# Side-chain swaps in a minibinder for a BrnT family toxin

The target is a bacterial BrnT family toxin.

Target sequence: MARFEFDEDKSKANQEKHGIDFLVAQELWEDTDLLEIQAKSNDELRFLVIGIIGAIHWSAVITYRNESIRLISVRRARKKEIALYES

Starting binder sequence: MSVKEKIKELGGKAFEEIIQGKDAAESMEEFANFILKAAKSAESVELARKRLREVSRANREVQAARQ

Every structure and binding outcome here comes from computation rather than experiment.

## 1. A32I/L36F/L52R

Does A32I/L36F/L52R make the binder hold the target better?

Result: No, predicted binding is worse. Originally, binder A32, L36 and L52 share target L84, with L52 also reaching target L35. The variant has no reliable placement. Extra bulk and charge may disrupt this hydrophobic cluster, though no swap can be singled out.

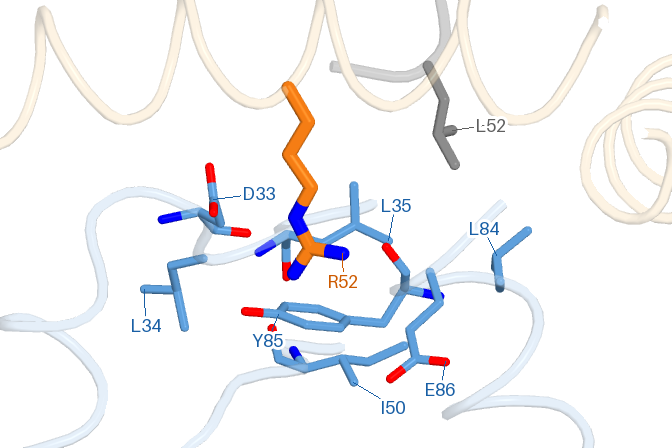
L52R on the earlier pose, with the old side chain gray, the new one orange, and target residues, including L35 and L84, blue. The close-ups each come from a single predicted structure, whose polar contacts are dashed; the text goes by what most predictions agree on, which may be fewer bonds.

## 2. A24K/E29K/L52D

Is A24K/E29K/L52D a gain-of-affinity change?

Result: No, modelled affinity falls. Beforehand, binder A24 hydrogen-bonds through its backbone to target Q38, binder E29 pairs with target K40, and binder L52 lies against leucines. The new pose is uncertain. Charge repulsion and an acid on a greasy surface are both plausible causes.

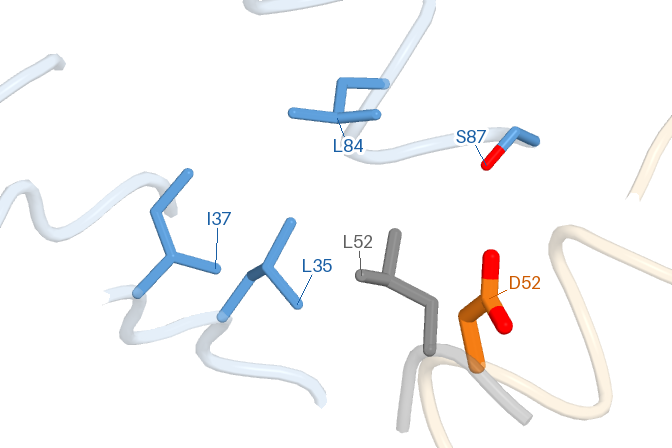
L52D on the earlier pose, near target L35, I37 and L84.

## 3. S56K

Can you tell whether binding gets better or worse with S56K?

Result: Worse, the prediction says. Binder S56, on helix 3, hydrogen-bonds to the backbone of target E36. With lysine, no dependable pose emerges, perhaps because a long side chain cannot fit so near the target strand.

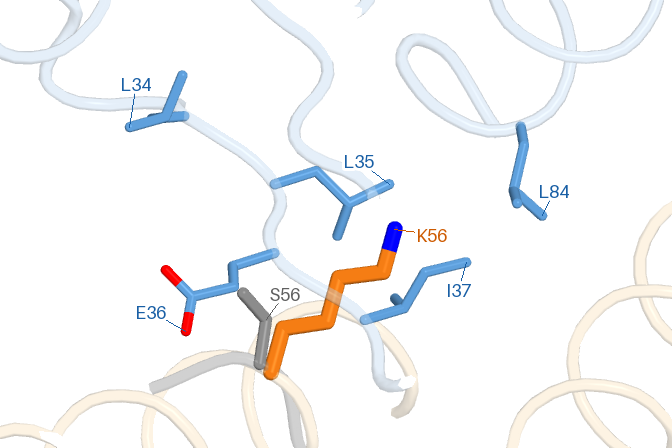
S56K on the earlier pose, beside target L35, E36 and I37.

## 4. E29M

What is the net effect of E29M?

Result: Essentially none on predicted binding. Methionine gives up the salt bridge to target K40, while binder V45 and Q67 pick up target S87 and N66, respectively. The bridge may be dispensable, or these contacts may compensate.

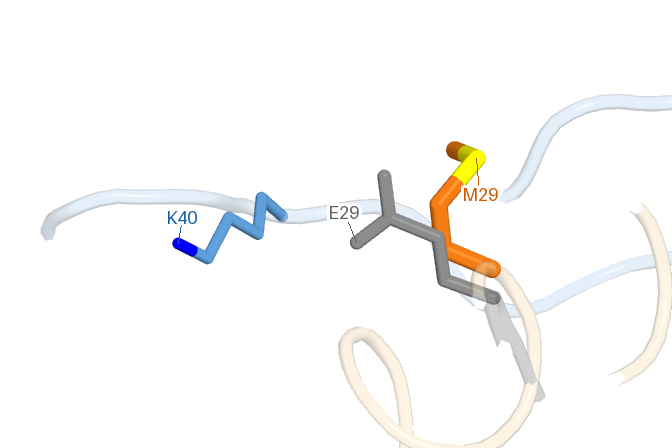
E29M with target K40.

## 5. R49D

Does R49D improve binding?

Result: No, it is expected to weaken it. Binder R49 rests against S87, the target's last residue, and the aspartate variant cannot be placed with confidence. A short acid may lack the reach, or be repelled by nearby target acids.

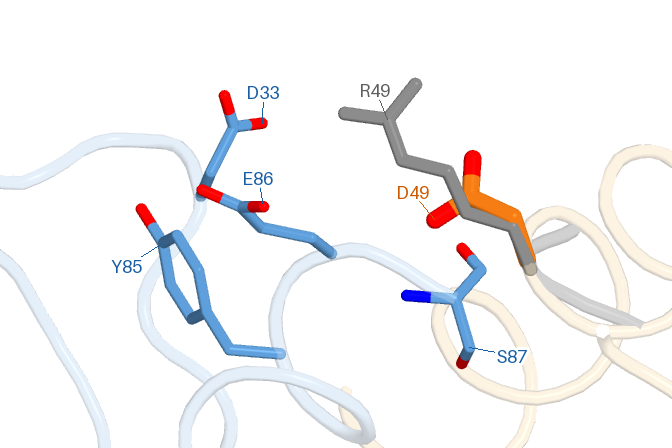
R49D on the earlier pose, near target D33, E86 and S87.

## 6. A24H/I35N/Q67Y

Would A24H/I35N/Q67Y raise affinity?

Result: No, computed affinity drops. Before the swaps, binder A24 bonds to target Q38, binder I35 grazes target S87, and binder Q67 lies against target Y64 and E67. With no trustworthy pose afterward, the contacts cannot identify the cause.

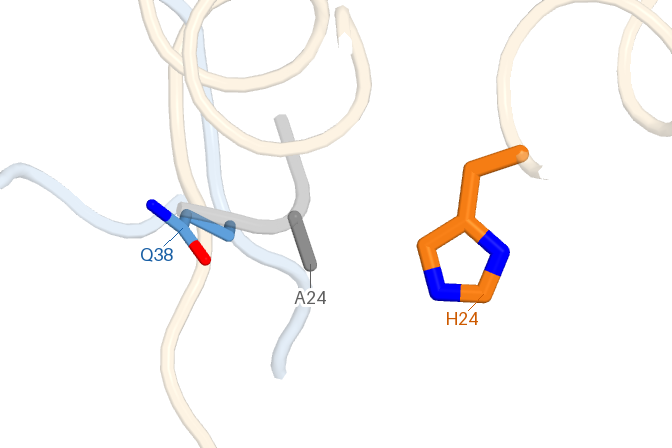
A24H on the earlier pose, beside target Q38.

## 7. S56I

Is binding better or worse with S56I?

Result: Most likely worse, by prediction. Isoleucine lacks the hydroxyl that serine can offer the backbone of target E36, and the pose becomes uncertain. Taken with lysine, this suggests a need for a small hydrogen-bonding residue.

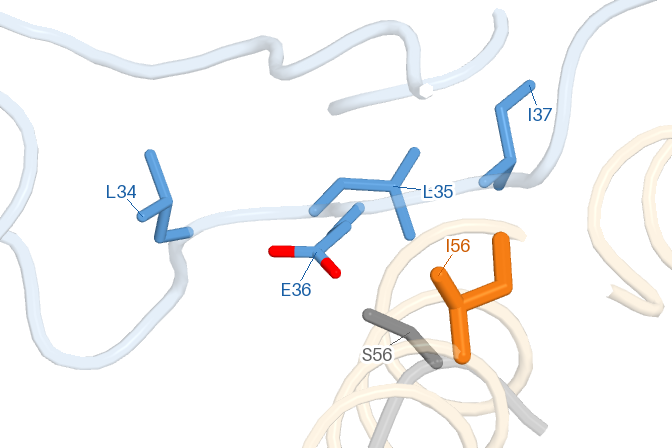
S56I on the earlier pose, along target L34 to I37.

## 8. R49A

What does R49A do to binding overall?

Result: A predicted net loss, so the start remains the best design so far. The arm that reached target S87 is gone, and no convincing pose remains. Since neutral alanine also suffers, losing arginine explains both swaps here better than repulsion alone.

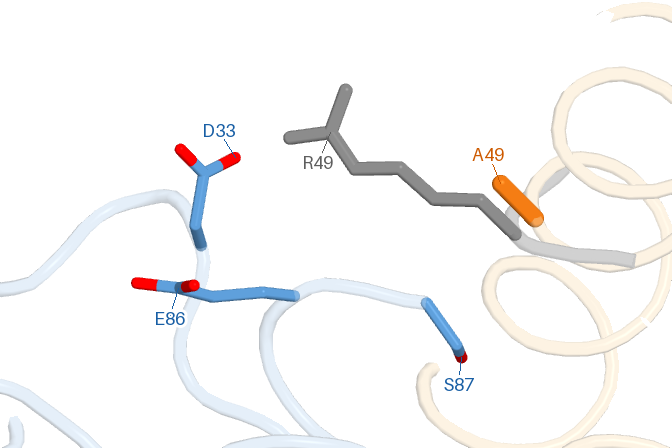
R49A on the earlier pose, near target D33, E86 and S87.

## 9. Q63N

Does Q63N help the binder grip its target?

Result: Yes, predicted binding rises greatly, and this becomes the best design so far. Binder N63 keeps glutamine's contacts with target F47 and Y64 and adds a hydrogen bond to target E36. One methylene shorter, it may seat its amide more comfortably beside the rings.

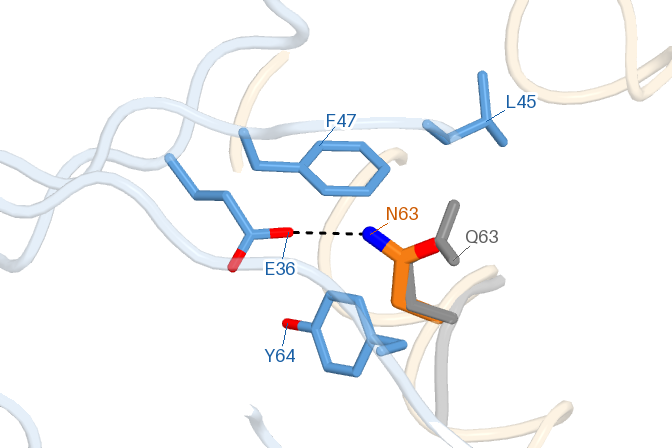
Q63N with target E36, F47 and Y64.

## 10. N59S

Is N59S a gain-of-affinity swap?

Result: Yes, modelled affinity improves, and the swap is kept. Binder S59 still hydrogen-bonds to target E36 and now nestles against it instead of target F47. Binder R60 gains a backbone hydrogen bond to that glutamate, while binder N63 loses its bond there and binder Q67 leaves target Y64. A smaller residue may let helix 3 settle closer.

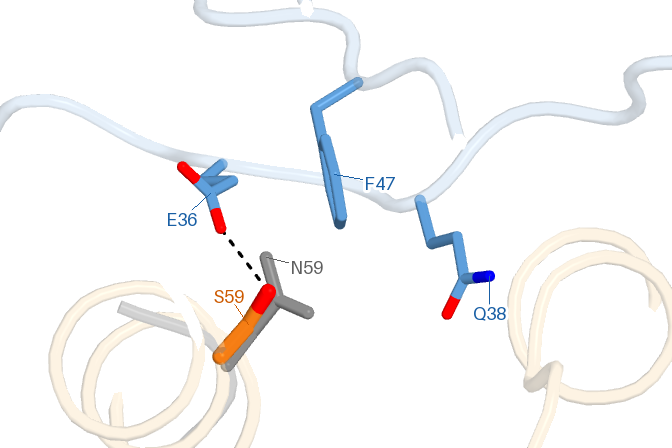
N59S with target E36, Q38 and F47.

## 11. R60W

Can you say which way binding moves with R60W?

Result: It is predicted to worsen. Tryptophan keeps the backbone hydrogen bond to target E36 but loses arginine's packing against target L34 and E36. A rigid ring probably follows this surface less well, and a new contact between binder A64 and target Y64 does not make up for it.

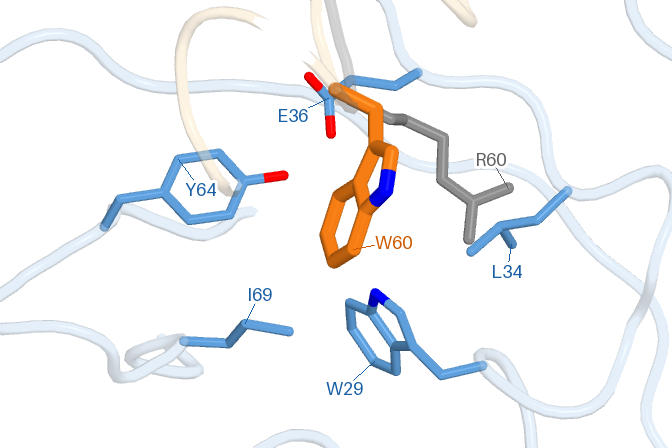
R60W with target W29, L34, E36 and Y64.

## 12. A25D

What is the net effect of A25D?

Result: A large loss in computed binding. Binder A25, on helix 2, fits against target Q38, A39 and K40, whereas the variant finds no reliable position. Aspartate could in principle pair with that lysine, but there may be room for little beyond a methyl group.

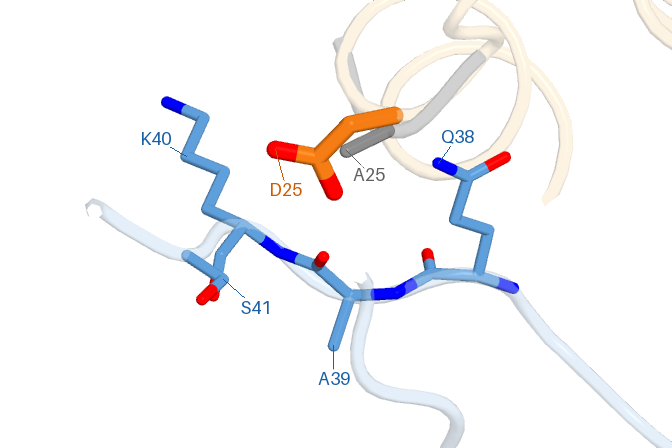
A25D on the earlier pose, against target Q38, A39 and K40.

## 13. A25H/E26Y/I35T

Does A25H/E26Y/I35T strengthen binding?

Result: No, predicted binding is far worse, and the pose is uncertain. Binder E26 had only brushed target K40, and binder I35 target L84 and S87. Crowding at binder position 25 would agree with the previous design, though these swaps cannot be separated.

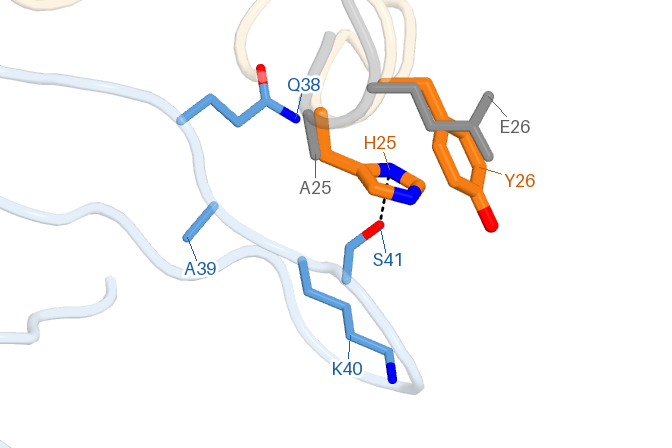
A25H and E26Y with target Q38 to S41.

## 14. V45K/E54A/A64L

Does V45K/E54A/A64L bring a gain in affinity?

Result: Yes, expected affinity improves, and all three swaps carry forward. Binder A64 only skimmed target Y64, while leucine lies against target Y64 and E67. Binder position 45 still just grazes target S87, and position 54 has no lasting contact either way. Leucine's reach is a plausible explanation, but it is not tested alone.

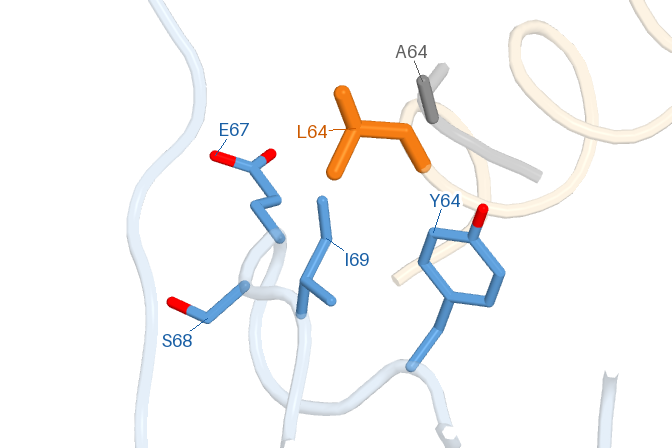
A64L with target Y64, E67 and I69.

## 15. E26D

Better or worse with E26D?

Result: Neither, as modelled, so the swap is left behind. Binder D26 forms a salt bridge with target K40, where glutamate had no stable partner. As with E29M, pairing with this lysine seems to matter little, perhaps because water competes for the charges.

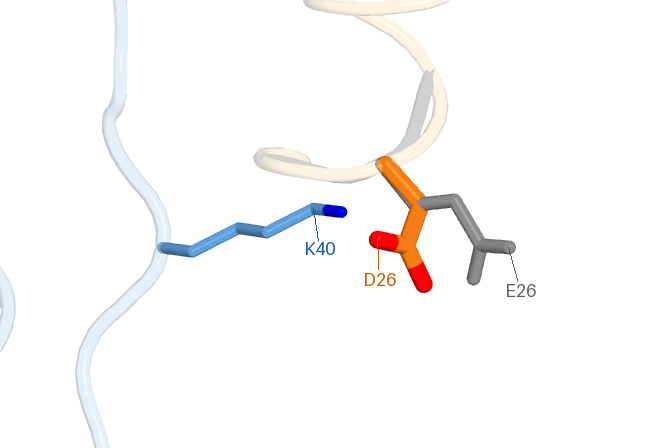
E26D with target K40.

## 16. S41T

On balance, what does S41T do?

Result: Predicted binding stays about level, and serine is retained. Neither residue at this binder loop position holds a target contact, so the added methyl probably has nothing to act on.

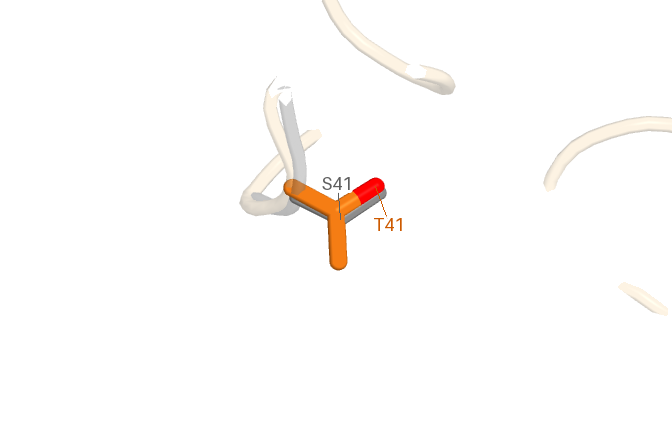
S41T, with no target residue near enough to draw.

## 17. L36R/R49K/L64K

Does L36R/R49K/L64K make for tighter binding?

Result: No, computed binding is far weaker. Binder position 36 trades target A83 and L84 for a like-charge encounter with target K80. Binder K49 still touches target S87 but lacks arginine's hydrogen bond to that backbone and its salt bridge to target D33. Binder K64 lets go of target Y64 and E67. Binder S56 also loses its packing against target L35, and binder R60 its backbone bond to target E36. Any of these may contribute.

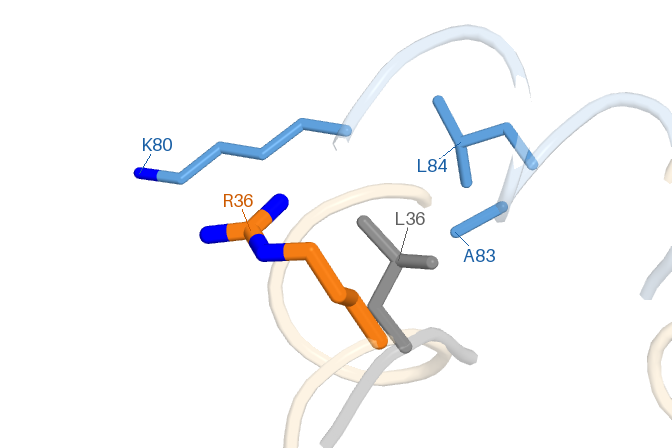
L36R with target K80, A83 and L84.

## What this target wants

The best design overall is V45K/E54A/N59S/Q63N/A64L, predicted to bind far better than the start.

Final sequence: MSVKEKIKELGGKAFEEIIQGKDAAESMEEFANFILKAAKSAESKELARKRLRAVSRASREVNLARQ

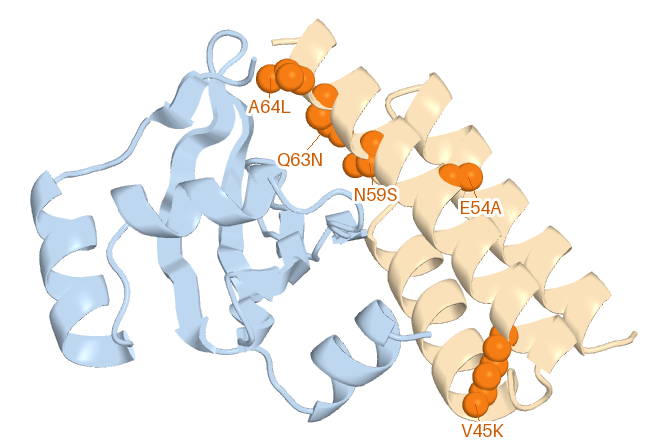
The final complex, with the target pale blue, the binder pale orange, and side chains changed from the start as orange spheres.

The predictions favor nonpolar residues at binder positions 32, 36 and 52, covering target L35, A83 and L84, and a small alanine at 25 against target Q38 to K40.

Along binder helix 3, they favor arginine at 49, reaching target D33 and S87, and at 60, lying along target L34 and E36. Serines at 56 and 59 supply compact hydrogen bonds to target E36. Asparagine at 63, beside target F47 and Y64, gives the largest predicted gain from a single swap. Leucine at 64 appears to suit target Y64, with evidence only from combined swaps.

They argue against bulk at binder positions 25 and 56, shortening R49, tryptophan at 60 and, less certainly, charge at 36, 52 or 64. Salt bridges to target K40 make little predicted difference.